# Side-chain swaps in a nanobody against 6-carboxy-5,6,7,8-tetrahydropterin synthase

The target is 6-carboxy-5,6,7,8-tetrahydropterin synthase from Planctomycetota: MYRITVHACFRAEHQLNISGTLEPMHEHDWQVDAAIGGKNLDENGLLFDFNRVKKMLDGAVGGFNDRKLEDCPIFRGKNASAENVAEYIYGTLKPQLPADLRLLYVEVQEAAGCKARYES

The starting nanobody, numbered sequentially along its chain: DVQLVESGGGLVQPGGSLRLSCAASGFTFSIGVEGWFRQAPGKEREFIGTILVINGRTWYAVSEKGRFTISRDNSKNTLYLQMNSLRPEDTAVYYCARLVFVPDRGFVEYWGQGTLVTVSS

Folding the sequences together gives this model.
Amino acid sequence: MYRITVHACFRAEHQLNISGTLEPMHEHDWQVDAAIGGKNLDENGLLFDFNRVKKMLDGAVGGFNDRKLEDCPIFRGKNASAENVAEYIYGTLKPQLPADLRLLYVEVQEAAGCKARYES
Amino acid sequence: DVQLVESGGGLVQPGGSLRLSCAASGFTFSIGVEGWFRQAPGKEREFIGTILVINGRTWYAVSEKGRFTISRDNSKNTLYLQMNSLRPEDTAVYYCARLVFVPDRGFVEYWGQGTLVTVSS
Repeated sequence: MYRITVHACFRAEHQLNISGTLEPMHEHDWQVDAAIGGKNLDENGLLFDFNRVKKMLDGAVGGFNDRKLEDCPIFRGKNASAENVAEYIYGTLKPQLPADLRLLYVEVQEAAGCKARYES
Repeated sequence: DVQLVESGGGLVQPGGSLRLSCAASGFTFSIGVEGWFRQAPGKEREFIGTILVINGRTWYAVSEKGRFTISRDNSKNTLYLQMNSLRPEDTAVYYCARLVFVPDRGFVEYWGQGTLVTVSS
């Protein structure tokens, strides 16, 4: 089993509503990792093209830059928690992968040491 | 060709129920977020709720109080809004929308044309 990982980042604000109380708005440099697994390499010894996966991931997060995440349509009605962000990005990437590859997880870091991972 | 088409609107009495449909064509079945919105005459468009296409997880506007339920039939690529205990203030044009990932463009938001729901005695 081979695994490749690609990384993207974006800068965005979020403001959580915790039990009816709005937390202060915070801006973070969000870090995102996506891990892809598979058993077979192609004729060039590659599991999958890093540049293609990187482009997919950059596309999935590109709309978040310099915005408040809760203002994005995808987070209407819910907190843009690291967990919800990871779940959304996973759901965007998985359908784009070839059937013989598996999206293992998406992991999101909103601050140093504060990570959430979504895996199906 | 990408299209969203709402149907199922009409006249209903207070306390009644109605199910709206939104048929999608030209999209990949498993990508994105779908949502329902409404706009009453003379008012701003109002968010009702969303569903994540990949796993069916839903979220609703706080004001909806559990009368409305969003679902999908993945085999038909169709989004539904079940509305129960309808009130005259629910009278509006109802819209579906889909946020779709388009390669080389990122996310693009598509809207249906709307279907009218009238709640009156």

Every structure and binding outcome here is predicted, and none has been measured.

## F101Y

The binder's F101, in CDR3, rests against the target's helical residues G59 and T92. With F101Y, predicted binding is far stronger than in the starting design, and this variant becomes the incumbent.

Y101 touches target G59, G62 and G63 and hydrogen-bonds to the backbone of G62. Glycines leave the backbone accessible, which probably suits a ring tipped with a hydroxyl. New CDR1 contacts may also help: binder F29 reaches target P95 and Q96, and binder I31 reaches target T92.

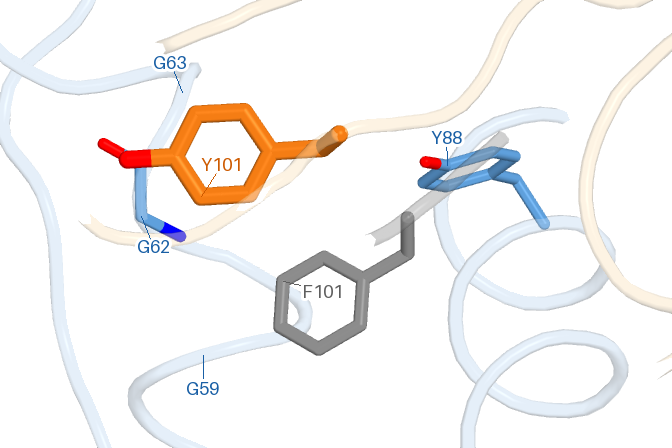
F101Y near target G59, G62 and G63, with the old binder laid onto the new pose, the old side chain gray, the new one orange and target residues blue. The close-ups each come from a single predicted structure, whose polar contacts are dashed; the discussion ignores those that don't recur across predictions.

## F107W

In the incumbent's CDR3, F107 nestles among target loop residues G63, F64, R67, C72, P73 and I74. The F107W variant should bind far less tightly than the incumbent.

Tryptophan keeps target F64, P73 and I74 and adds Y88, but gives up G63, R67 and C72. The larger ring probably cannot settle where phenylalanine does.

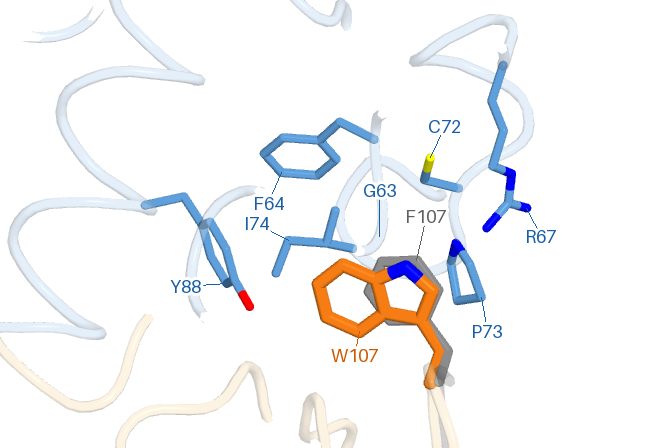
F107W among target G63, F64, R67, C72, P73, I74 and Y88.

## Y101L

Leucine replaces binder Y101, which lies over the target's glycines and bonds to the G62 backbone. Against the incumbent, this variant is predicted to be much the weaker binder.

No reliable bound arrangement emerges, so there are no new contacts to read. Losing both the flat ring and the hydroxyl is a plausible cause.

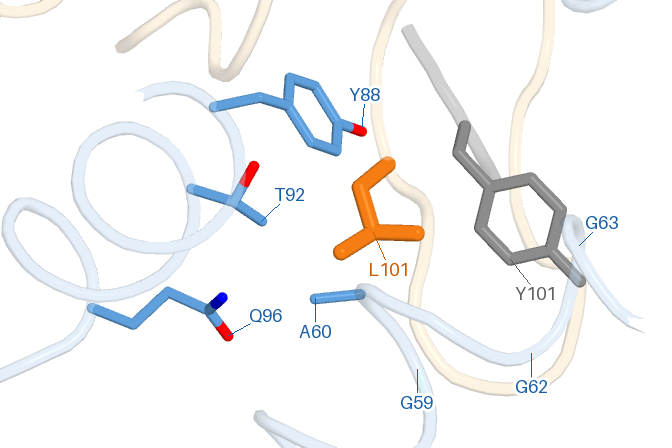
Y101L near target G59, G62, G63, Y88 and T92.

## V33H and L99V

Binder V33, in CDR1, touches target I74, while L99, in CDR3, touches target P73 and I74. With V33H and L99V together, the modelled complex weakens sharply.

The binder cannot be placed with confidence. Histidine may be too polar for this hydrophobic loop patch, or valine too short, but the pair does not separate those possibilities.

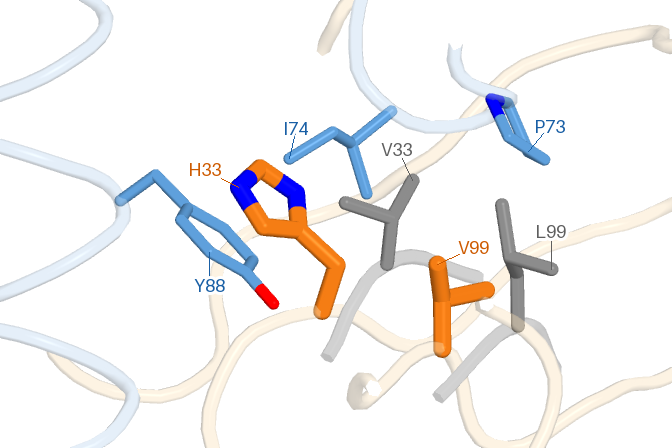
V33H and L99V near target P73, I74 and Y88.

## L99I

Binder L99, against target P73 and I74, now changes alone to isoleucine. The target is expected to associate more readily with this variant, which becomes the incumbent and carries F101Y and L99I forward.

I99 touches the same residues, so the contacts do not explain the gain. Isoleucine keeps leucine's size but branches nearer the backbone, which may give a snugger fit.

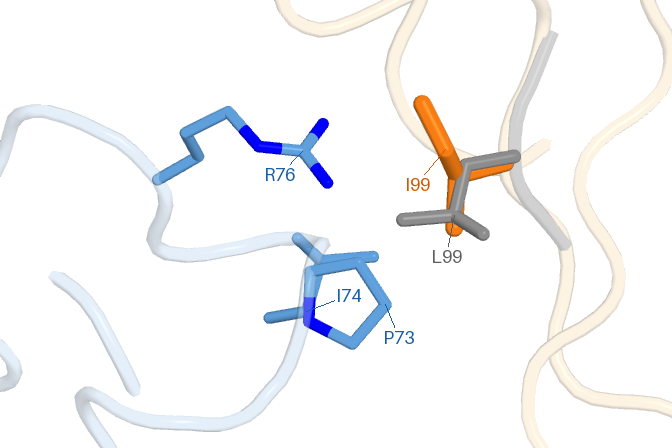
L99I beside target P73, I74 and R76.

## N55H and R57N

In the binder's CDR2, N55 hydrogen-bonds to target E87 and Y118. Nearby R57 hydrogen-bonds to target N84 and lies against E87, forming a salt bridge with it. The predicted verdict on N55H with R57N is strongly destabilizing for binding.

H55 touches both former partners but bonds only to Y118. N57 hydrogen-bonds to target E87, without the salt bridge or the N84 bond. Elsewhere, binder L52 gains target Y88 and binder I54 loses target K94. The missing positive charge is a likely contributor, though neither swap is isolated.

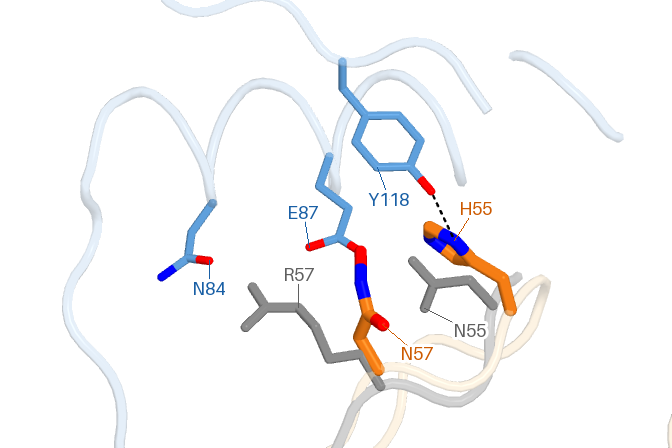
N55H and R57N beside target N84, E87 and Y118.

## R57L

Leucine takes the place of binder R57, the partner of target N84 and E87. In this variant, computed binding is far weaker than in the incumbent.

The prediction settles on no dependable pose. Leucine's side chain offers neither charge nor hydrogen bonds, so it probably leaves these polar target residues unsatisfied.

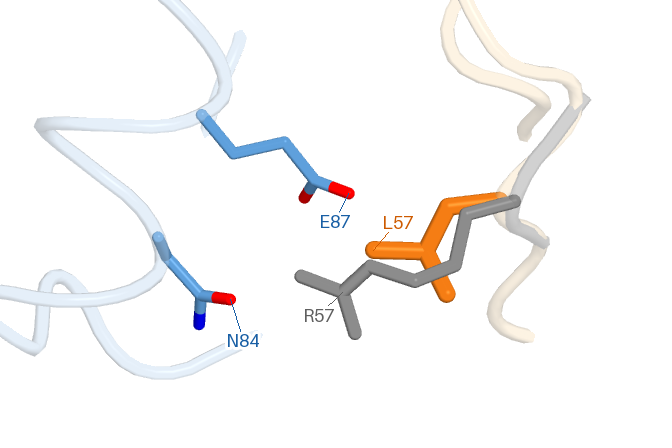
R57L near target N84 and E87, with the variant laid onto the earlier design's pose.

## S30H

Binder S30, in CDR1, only grazes target P95. The S30H variant should bind about as well as the incumbent, which stays in place.

Histidine makes similarly marginal contact, suggesting that this position sits at the rim of the interface with room to spare.

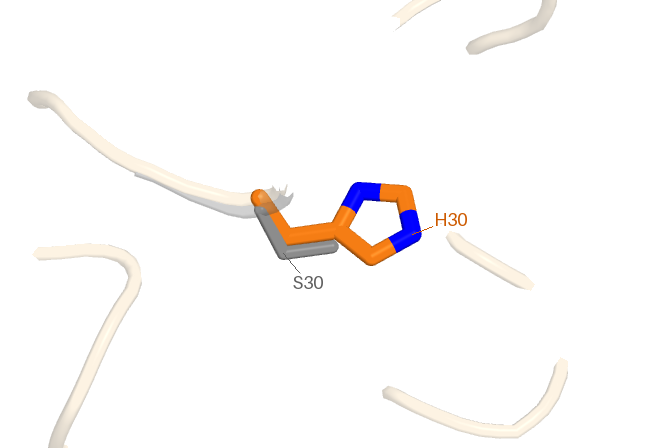
S30H, with no target residue close enough to be drawn.

## I31R

Binder I31, in CDR1, leans on T92 and P95 of a target helix. Compared with the incumbent, the I31R variant is expected to be the weaker binder.

Arginine keeps T92 but loses P95, and binder F29 loses target Q96. A compact hydrophobic side chain probably covers the proline ring better than a long, charged one.

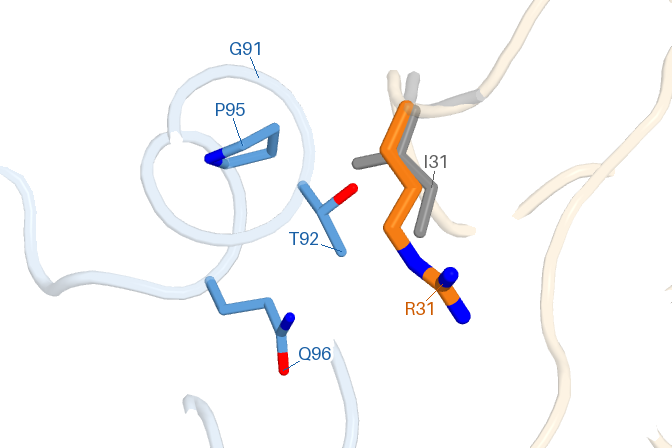
I31R beside target G91, T92, P95 and Q96.

## F29Y and E109T

Binder F29 covers target P95 and Q96, while E109, in CDR3, forms a salt bridge with target R76. With F29Y and E109T, the modelled complex holds about as well as before, and neither swap is carried forward.

Y29 preserves the ring's contacts, whereas T109 has no lasting contact with the target. The salt bridge may be worth little, as is common for those exposed to water, although a gain from tyrosine could mask its loss.

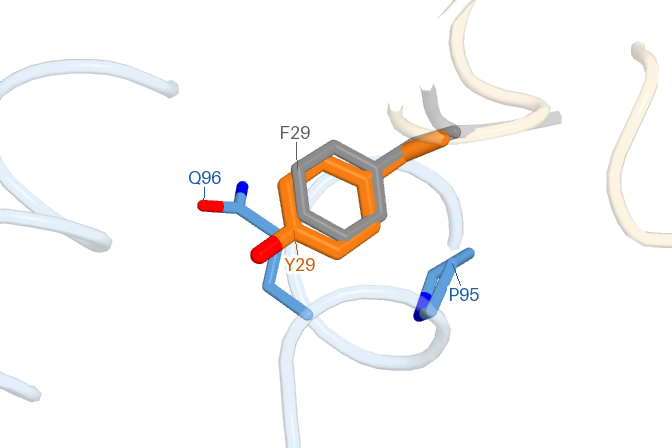
F29Y beside target P95 and Q96.

## R57S

Serine replaces binder R57, which bonds to target N84 and pairs with the charge of E87. The target is predicted to associate less readily with this variant than with the incumbent.

S57 hydrogen-bonds to E87, but the salt bridge and N84 bond disappear. Binder L52 gains target Y88, binder W59 bonds to the backbone of target G77, and binder I54 loses target K94. Serine's hydroxyl may explain why it costs less than leucine, though a hydrogen bond alone does not appear to replace arginine.

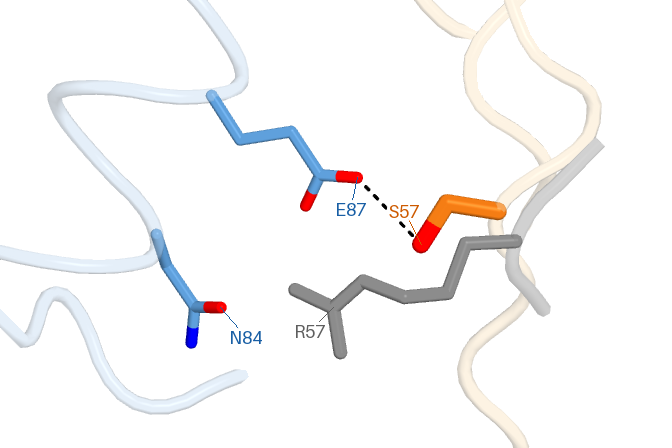
R57S beside target N84 and E87.

## R57F and W59D

In the binder's CDR2, R57 engages target N84 and E87, and W59 lies against target K78. Together, R57F and W59D are computed to be severely destabilizing for binding.

The bound geometry is uncertain. Losing arginine fits the other results at this position, and removing tryptophan's broad surface may add to the cost. Aspartate could in principle pair with lysine, but no rescue is apparent.

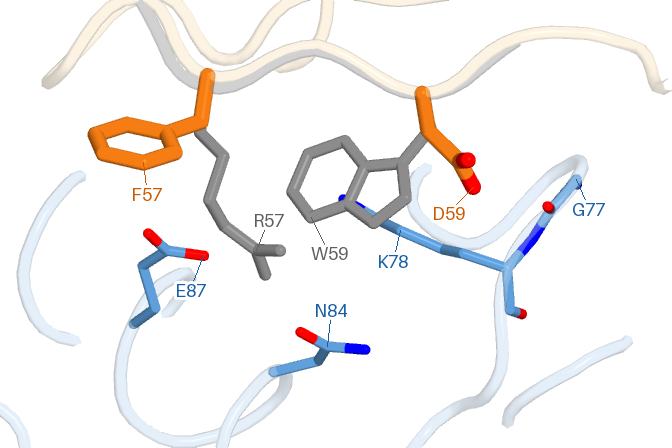
R57F and W59D near target G77, K78, N84 and E87, with the variant laid onto the earlier design's pose.

## I54P

Binder I54, in CDR2, sits on the target helix at G91, K94 and P95. In the I54P variant, predicted binding is much weaker than in the incumbent.

Proline keeps only P95. Binder N55 loses its hydrogen bonds to target E87 and Y118, and binder F29 loses target Q96. Binder I31 picks up Q96, while V33 and L52 reach target Y88. Proline restricts the backbone, so it probably reshapes CDR2 and displaces its neighbour.

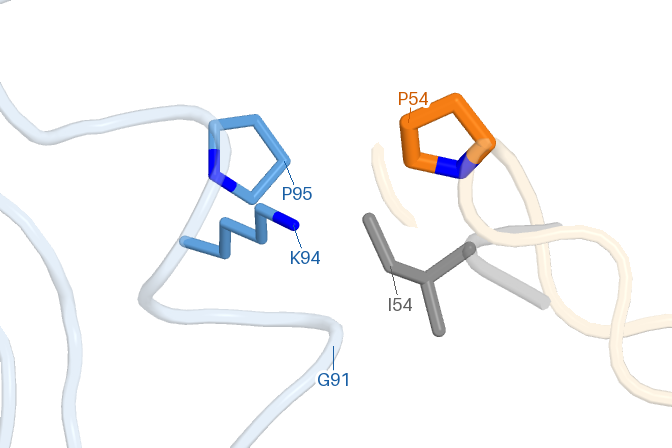
I54P beside target G91, K94 and P95.

## F29L and L52F

Binder F29 contacts target P95 and Q96, and L52, in CDR2, contacts target E87. The variant with F29L and L52F should bind less tightly than the incumbent.

L29 keeps only Q96, while F52 spreads across target E87, Y88 and G91, and binder I54 loses target K94. Reduced cover of P95 or crowding in CDR2 could each be responsible. Touching more residues at one position does not guarantee a better design.

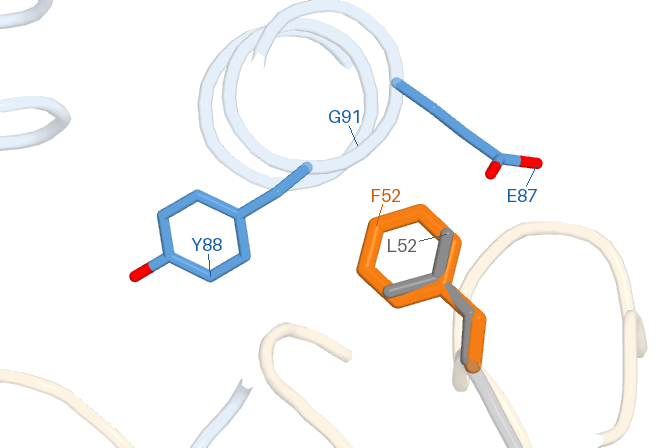
L52F beside target E87, Y88 and G91.

## L52H

Binder L52, next to target E87, changes alone to histidine. Against the incumbent, this variant is predicted to be a far weaker binder.

No trustworthy pose is available to explain why. A rigid, polar ring may fit poorly in a space that suits leucine.

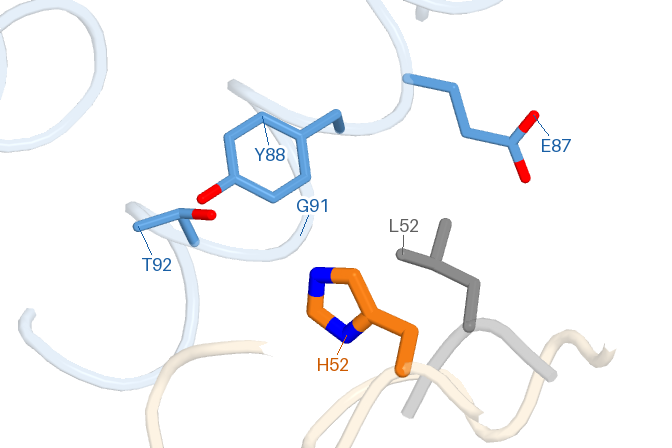
L52H near target E87, Y88, G91 and T92.

## S30N and I54M

Binder S30 brushes target P95, and binder I54 rests on target G91, K94 and P95. With S30N and I54M, the modelled complex strengthens, and this variant becomes the incumbent.

N30 remains peripheral, while M54 keeps G91 and P95 and trades target K94 for Y90. Flexible methionine often fits well against aromatic rings, which offers a plausible explanation, but neither swap is tested alone.

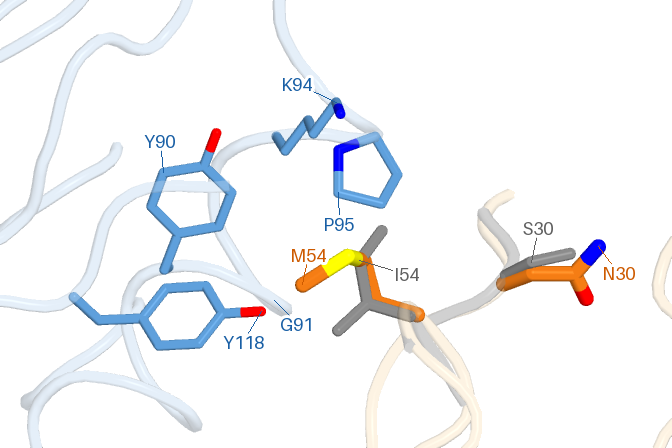
S30N and I54M with target Y90, G91, K94, P95 and Y118.

## The resulting design

The best design carries S30N, I54M, L99I and F101Y. Its interface is confidently modelled, and it is predicted to bind far better than the start.

Its sequence: DVQLVESGGGLVQPGGSLRLSCAASGFTFNIGVEGWFRQAPGKEREFIGTILVMNGRTWYAVSEKGRFTISRDNSKNTLYLQMNSLRPEDTAVYYCARIVYVPDRGFVEYWGQGTLVTVSS

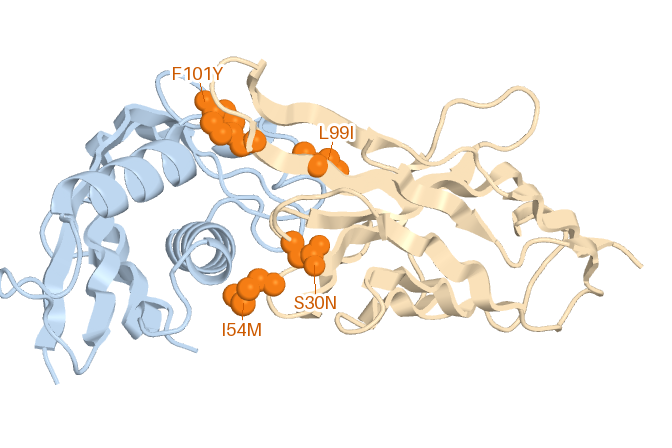
The whole final complex, with the target pale blue, the binder pale orange and side chains that differ from the start as orange spheres.

## What this target wants from a binder

In the binder's CDR3, the predictions favor tyrosine at 101 to reach the backbone of target G62, phenylalanine at 107 to fit among the target's loops, and isoleucine at 99 against target P73 and I74.

In CDR2, they favor arginine at 57, facing target N84 and E87, since every variant lacking it ranks lower. Around it, the preferred combination is leucine at 52, methionine at 54 and a hydrogen-bonding asparagine at 55. In CDR1, isoleucine at 31 and probably an aromatic ring at 29 suit the surface around target P95.

Binder position 30 appears tolerant, and 109 may be too. Binder V33 and W59 change only alongside other swaps, and the framework's F37 and F47, both against target R76, are never varied, so their individual worth is unknown.

The predictions argue against removing the charge at binder position 57 or the ring at 101, and against tryptophan at 107, proline at 54, histidine at 52 and arginine at 31.